User: How can a nanobody grip a site that mixes exposed strand backbone and hydrophobic patches with acidic and basic side chains? The target is a DUF1541 domain-containing protein from Bacilli.

Target sequence: MYKVGESVILQHGHMPGMEGAEATVSGVFATTAYEVSFNPTNGGEREENHRWVIHEEISESTKGAFQPGEEVTLEANHMEGMEGATAIIDDAVTTNVYMVDYQPTDGGAVVRNHKWFVEEELAQ

Starting nanobody: AVQLQASGGGFVQPGGSLRLSCAASGFTLSKYLVGWFRQAPGKEREFVSYILELLDNTYYEDSVKGRFTISRDNSKNTVYLQMNSLRAEDTATYYCAALDFGDSSYDDYDYWGQGTQVTVSS

Predicted structure:
Amino acid sequence: MYKVGESVILQHGHMPGMEGAEATVSGVFATTAYEVSFNPTNGGEREENHRWVIHEEISESTKGAFQPGEEVTLEANHMEGMEGATAIIDDAVTTNVYMVDYQPTDGGAVVRNHKWFVEEELAQ
Amino acid sequence: AVQLQASGGGFVQPGGSLRLSCAASGFTLSKYLVGWFRQAPGKEREFVSYILELLDNTYYEDSVKGRFTISRDNSKNTVYLQMNSLRAEDTATYYCAALDFGDSSYDDYDYWGQGTQVTVSS
Repeated sequence: MYKVGESVILQHGHMPGMEGAEATVSGVFATTAYEVSFNPTNGGEREENHRWVIHEEISESTKGAFQPGEEVTLEANHMEGMEGATAIIDDAVTTNVYMVDYQPTDGGAVVRNHKWFVEEELAQ
Repeated sequence: AVQLQASGGGFVQPGGSLRLSCAASGFTLSKYLVGWFRQAPGKEREFVSYILELLDNTYYEDSVKGRFTISRDNSKNTVYLQMNSLRAEDTATYYCAALDFGDSSYDDYDYWGQGTQVTVSS
């Protein structure tokens, strides 16, 4: 739906200054997006229902799409302790996923190529 | 040393074809998002196409869709941009770049190639 270069507003965010931020789409991929739960490899608190990692970011990705309940090994490194963690697939959605450049609402430096959003998490 | 090298540019008449190559040394492209960008004089650099291996995820800017094809040859650690039906507005310096998927800190693409000039003129 959205194209590279389009301006969008982030409807959700787990980082300071993300929700409500103006963003520009820097990448669009048709893939499977997963919601995952895992214990971080650095001993941090368990992450529950983390959105999103994509199929290409899972070690077993040469297999077909994973279903809820399956255990996988994450290759994504979106946060400390994620890379190498064993995760449970909580949900799977075959959809367009987006990476964006955004200007934090709190005045921080532009964050470039931030991953991942599904279309419903973006607005115009 | 880690390098990307873009090559294959040249002069071509409208309707002609060129094939650009982006060869990597010092790292393996298969785990990277590889993008082509272009910049004409006096203009902002603009996105052209990218490829993510696995599941054949490719994407094209609308003005090149149907005319340009991005592809990868892992045995040569190289990404290609086949440019067909070239137009005057395709004249630009073309750059390739690679972005590591595992990196949580993204200021820009991790590696950029030197540009290669494409000139489309009668």

Reply: It has to cover nonpolar surface while giving partners to the polar groups it takes away from water. All structures and outcomes here are computed, not measured. Numbering runs sequentially along each chain, without an antibody scheme, and each mutant is compared with the parent sequence, meaning the best design so far.

User: What does L54N/Y59F do?

Reply: In CDR2, L54 touches target E56, while Y59 rests against target V4 and V28 and hydrogen-bonds to the V4 backbone. The mutant underperforms in silico and is dropped. It has no reliable pose, so lost leucine packing and the missing tyrosine hydroxyl are only possible causes.

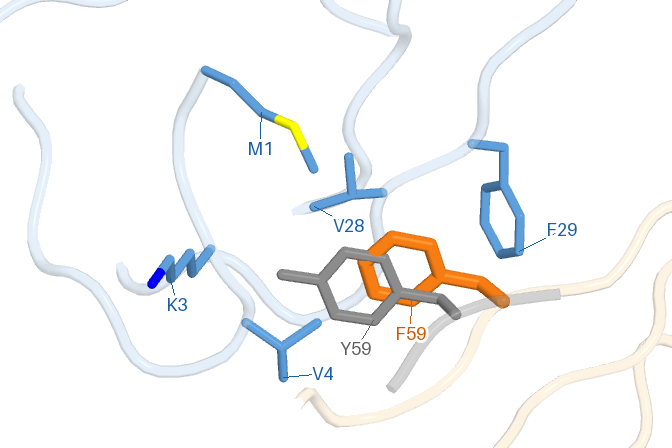
Y59F near target V4 and V28, with the old side chain gray, the new one orange and target residues blue. Dashes in these pictures mark polar contacts in a single prediction; the text follows the consensus of the predictions, so the two can differ.

User: What about F101I/S105I in CDR3?

Reply: F101 contacts target I54, K115 and W116, with a backbone hydrogen bond to K115; S105 has no steady partner. This pair outperforms the parent sequence by a wide margin in silico and replaces it. I101 keeps only W116, but I105 lies against target H78 and H114 and pairs with the K115 backbone. Binder G102, S104 and D107 gain backbone hydrogen bonds to target N77, K115 and R112, respectively. The loop seems better seated, though neither change can be credited alone.

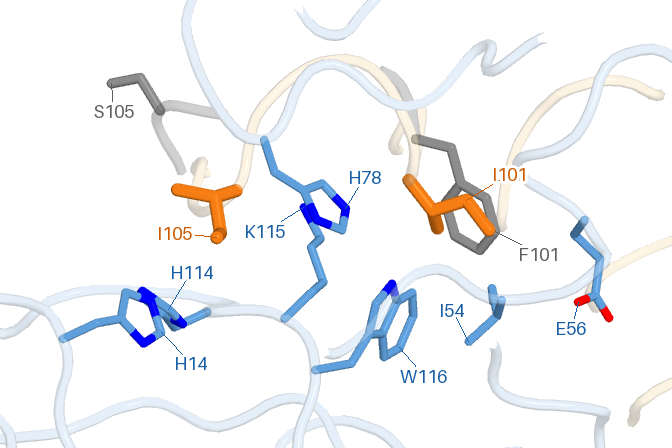
F101I/S105I with target I54, H78, H114, K115 and W116.

User: And L54V?

Reply: Binder L54 leans on target E56. The mutant ties in silico, so leucine stays. Valine reaches the same residue, suggesting that a shorter hydrophobic side chain suffices.

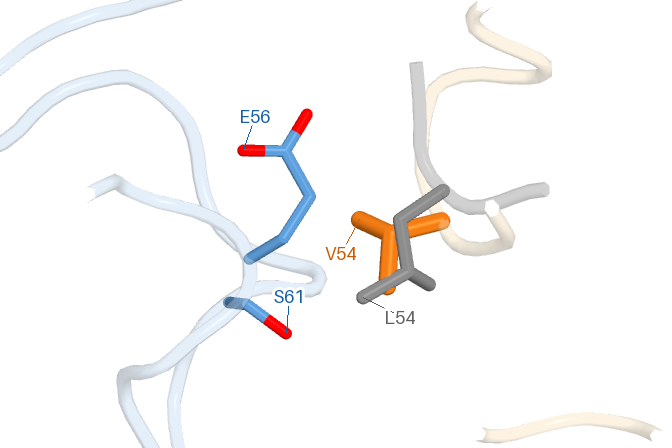
L54V beside target E56 and S61.

User: How does D107S fare?

Reply: In CDR3, D107 makes backbone hydrogen bonds with target R112 and N113. Serine outperforms aspartate in silico and is carried forward. Both bonds persist, while binder N57 gains contact with target F29, and I105 with target K115. A small neutral side chain may cost less to desolvate where the backbone does the bonding.

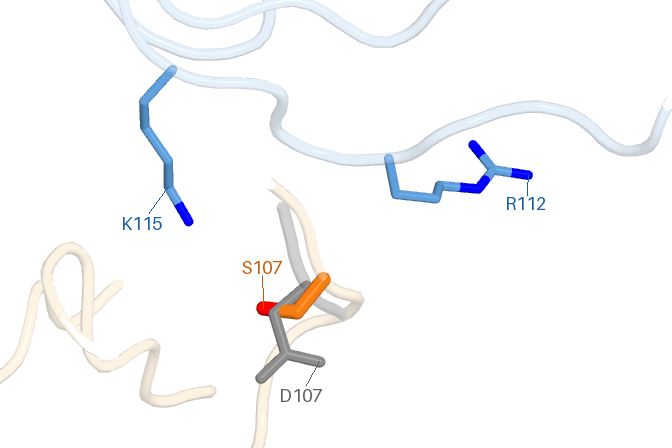
D107S near target R112 and K115.

User: What happens with Y50E/N57Y in CDR2?

Reply: Y50 covers target V4, G27 and F29 and hydrogen-bonds to the V28 backbone; N57 touches F29 and bonds to the target's A30 backbone. In silico, the mutant underperforms badly. No trustworthy pose emerges, but a charge on this nonpolar patch, or crowding by the new ring, could be responsible.

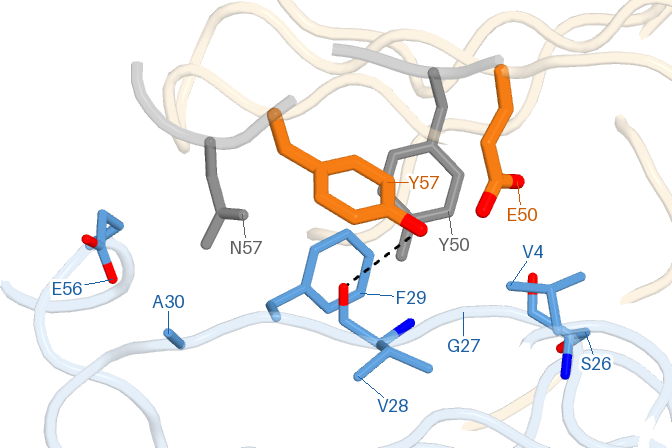
Y50E/N57Y with target V4, G27, V28, F29 and A30.

User: And I105S/D108E in CDR3?

Reply: I105 sits against target H78, H114 and K115, whereas D108 only grazes target R112 and N113. This mutant greatly underperforms in silico. S105 keeps the backbone bond to K115 but loses the packing, E108 contacts R112, and binder N57 loses its bond to target A30. Uncovering the histidines is a plausible cost, although E108 may contribute.

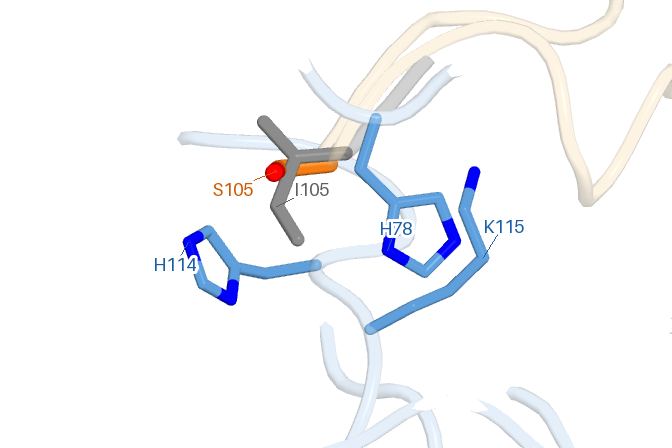
I105S beside target H78, H114 and K115.

User: What comes of Y50F/G102R?

Reply: Y50 spans target V4, G27 and F29 and bonds to the V28 backbone; G102 pairs its backbone with target N77. The combination outperforms in silico and becomes the parent sequence. F50 gives up V4 and the hydrogen bond, lying over target S26, G27 and F29. R102 retains N77, contacts target E57 and forms a salt bridge with target E75, while I101 gains target I54, E57 and K115. The N57 contact with F29 and the I105 packing against K115 disappear. Arginine plausibly suits this acidic patch, but its share of the gain is unknown.

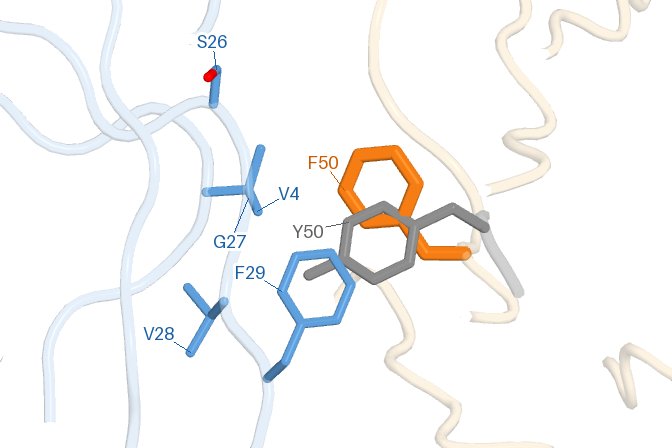
Y50F with target V4, S26, G27, V28 and F29.

User: What about I105L/Y109L?

Reply: I105 contacts target H78 and H114, and Y109, also in CDR3, brushes target M99 and N113. The pair underperforms heavily in silico. L105 still meets both histidines, but L109 has no stable partner, F50 loses target S26, and I101 loses target I54 and E57. Altered branching or loss of the ring may disturb the loop's shape.

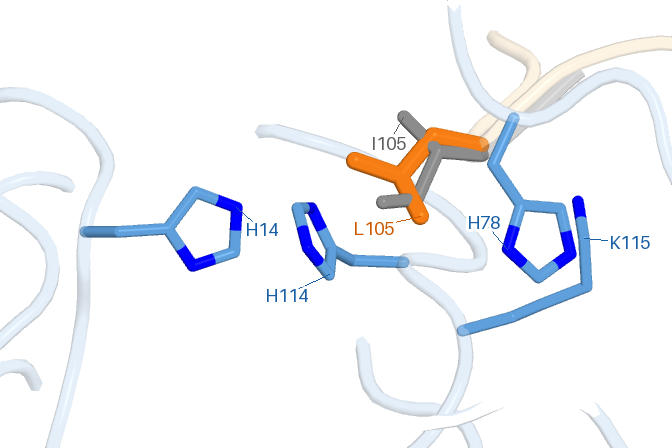
I105L among target H14, H78, H114 and K115.

User: And R102K/Y106L?

Reply: R102 engages target E57, E75 and N77, while Y106 in CDR3 nestles against target M15, V111 and H114. In silico, this mutant underperforms by a long way. Lysine preserves arginine's contacts, salt bridge included, but L106 loses M15 and I101 loses target K115. That points toward the missing aromatic ring without clearing the lysine.

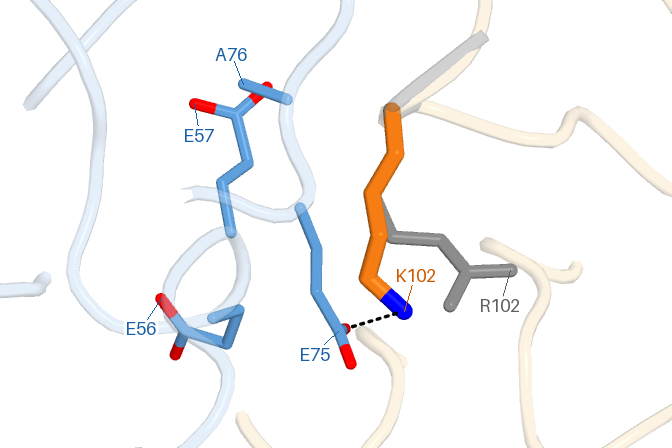
R102K near target E56, E57, E75 and A76.

User: How does I101G/Y109F do?

Reply: I101 touches target I54, E57, K115 and W116; Y109 skims target M99 and N113. The result underperforms sharply in silico. F109 stays peripheral, G101 hardly reaches the target, and the pose shifts, placing binder E53 in a salt bridge with target K115 but near the like charge of target E57. Glycine probably leaves a gap and loosens the loop.

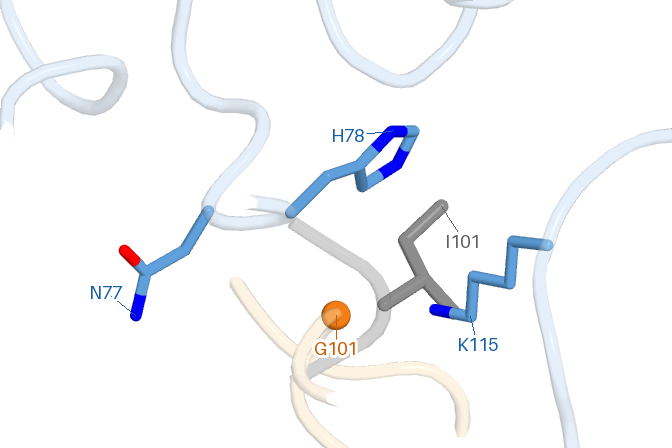
I101G near target N77, H78 and K115, with the old binder overlaid on the new pose.

User: What does F50Y/N57G do?

Reply: F50 lies over target S26, G27 and F29, and N57 bonds to the target's A30 backbone. The mutant is level in silico with the parent sequence, which stays. Y50 regains the V28 bond, G57 makes no lasting contact, and binder L55 reaches F29, while some packing against target E56 and K3 goes. Gains and losses may cancel.

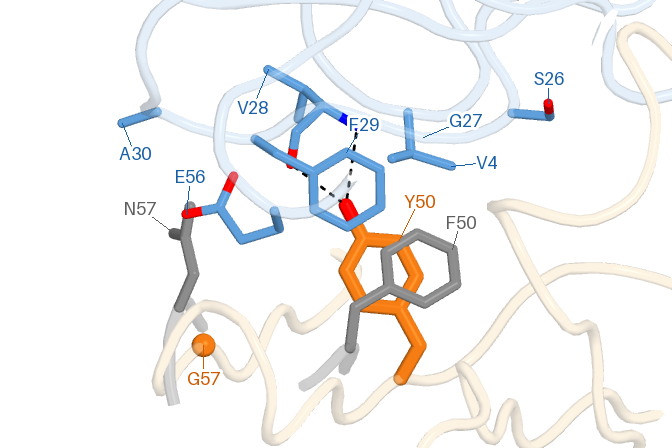
F50Y/N57G with target S26, G27, V28, F29 and A30.

User: And L33I in CDR1?

Reply: L33 contacts target F29 and M99. Isoleucine underperforms leucine in silico. It keeps both partners, yet binder I101 trades target I54, K115 and W116 for E56. Branching nearer the backbone may nudge CDR3 out of place.

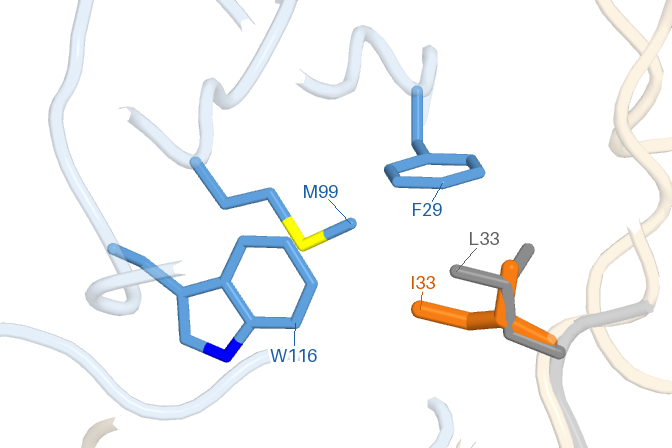
L33I beside target F29, M99 and W116.

User: What about R102N/I105E?

Reply: R102 touches target E57 and forms the E75 salt bridge; I105 covers target H78 and H114. In silico the mutant performs about equally and is not adopted. N102 loses the bridge but contacts target E75 and A76. E105 still covers the histidines and adds a hydrogen bond to target H14, perhaps compensating. Both positions keep their backbone bonds.

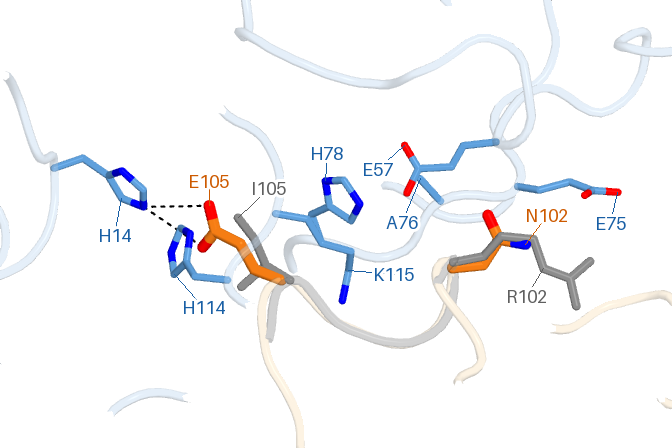
R102N/I105E with target H14, E57, E75, H78 and H114.

User: And I105E/Y106M?

Reply: I105 rests on target H78 and H114, and Y106 on target M15, V111 and H114. This pair underperforms in silico. E105 again bonds to target H14, while M106 misses M15. Since glutamate is tolerated alongside N102, losing tyrosine seems the likelier cause.

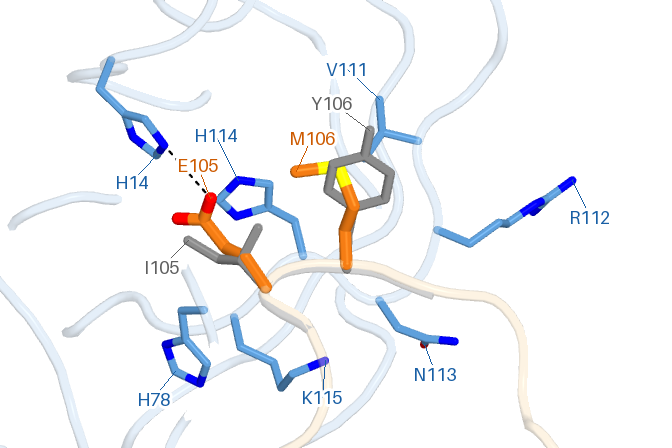
I105E/Y106M near target H14, H78, V111 and H114.

User: How does N57I/Y106L fare?

Reply: N57 bonds to the target's A30 backbone, and Y106 contacts target M15, V111 and H114. The mutant strongly underperforms in silico. I57 swaps its bond for contact with target F29, L106 has no steady partner, and binder L52 and E53 lose target E56. Leucine again looks a poor substitute for the ring, though the changes are not separated.

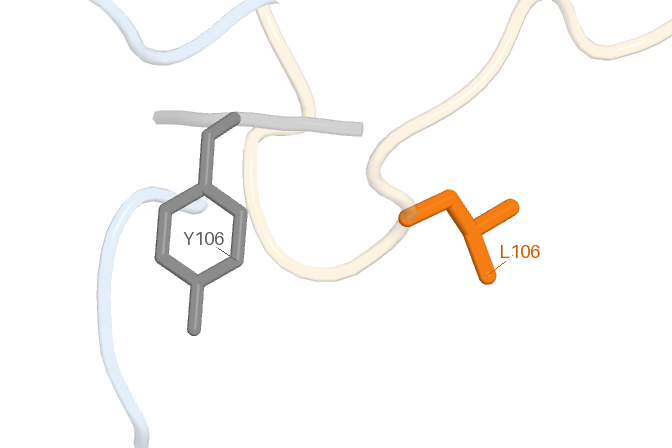
Y106L, with the old binder overlaid on the new pose and no target residue near enough to draw.

User: What happens with I105D/S107D?

Reply: I105 covers target H78 and H114 and pairs with the K115 backbone; S107 makes backbone bonds with target R112 and N113. In silico, the mutant underperforms severely. Both aspartates make only glancing contact, S104 loses its bond to K115, and Y106 loses target M15. Short carboxylates may be costly to bury and may repel each other in an already acidic loop.

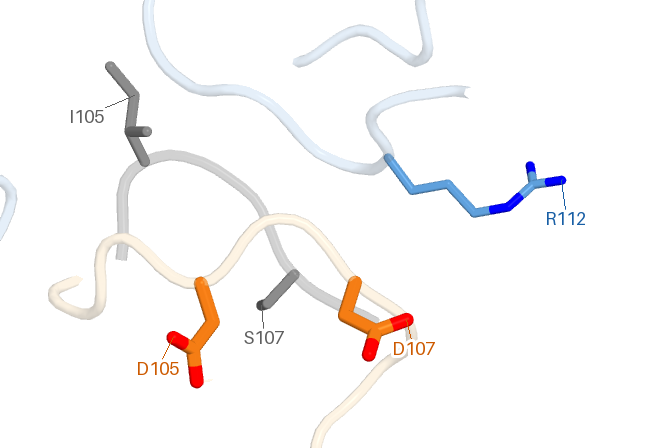
I105D/S107D near target R112, with the old binder overlaid on the new pose.

User: Which design is best overall, and what does this target want?

Reply: The best carries Y50F/F101I/G102R/S105I/D107S and far outperforms the start in silico.

Its sequence: AVQLQASGGGFVQPGGSLRLSCAASGFTLSKYLVGWFRQAPGKEREFVSFILELLDNTYYEDSVKGRFTISRDNSKNTVYLQMNSLRAEDTATYYCAALDIRDSIYSDYDYWGQGTQVTVSS

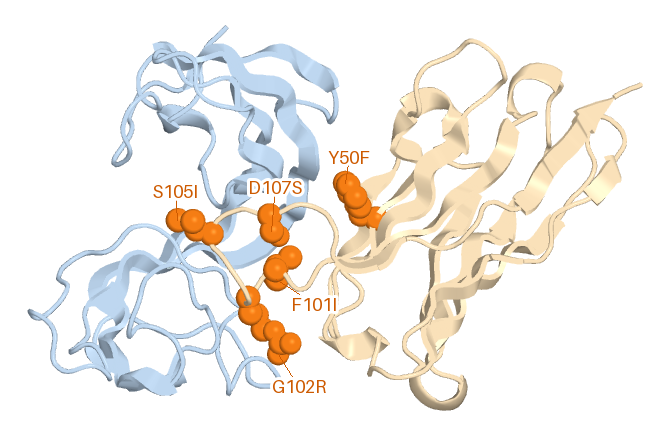
The whole final complex, with the target pale blue, the binder pale orange and side chains that differ from the start as orange spheres.

The predictions favor a CDR3 that makes backbone hydrogen bonds with target N77, R112, N113 and K115. Along that loop they favor isoleucine at 101 against target I54 and W116, tyrosine at 106 reaching target M15, and serine over aspartate at 107. Binder position 105 appears to need a side chain that covers target H78 and H114, and arginine at 102 complements target E75, although E105 with N102 does about as well as I105 with R102.

Around target F29 and V4, the modelled interface rests on binder L33, F47, L52 and Y59 and an aromatic ring at 50, with framework D62 pairing with target K3. Binder position 54 accepts leucine or valine.

The predictions disfavor isoleucine at 33. With less certainty, because these come in paired changes, they also argue against glutamate at 50, glycine at 101, serine or aspartate at 105, leucine or methionine at 106, and the combinations L54N/Y59F and I105L/Y109L.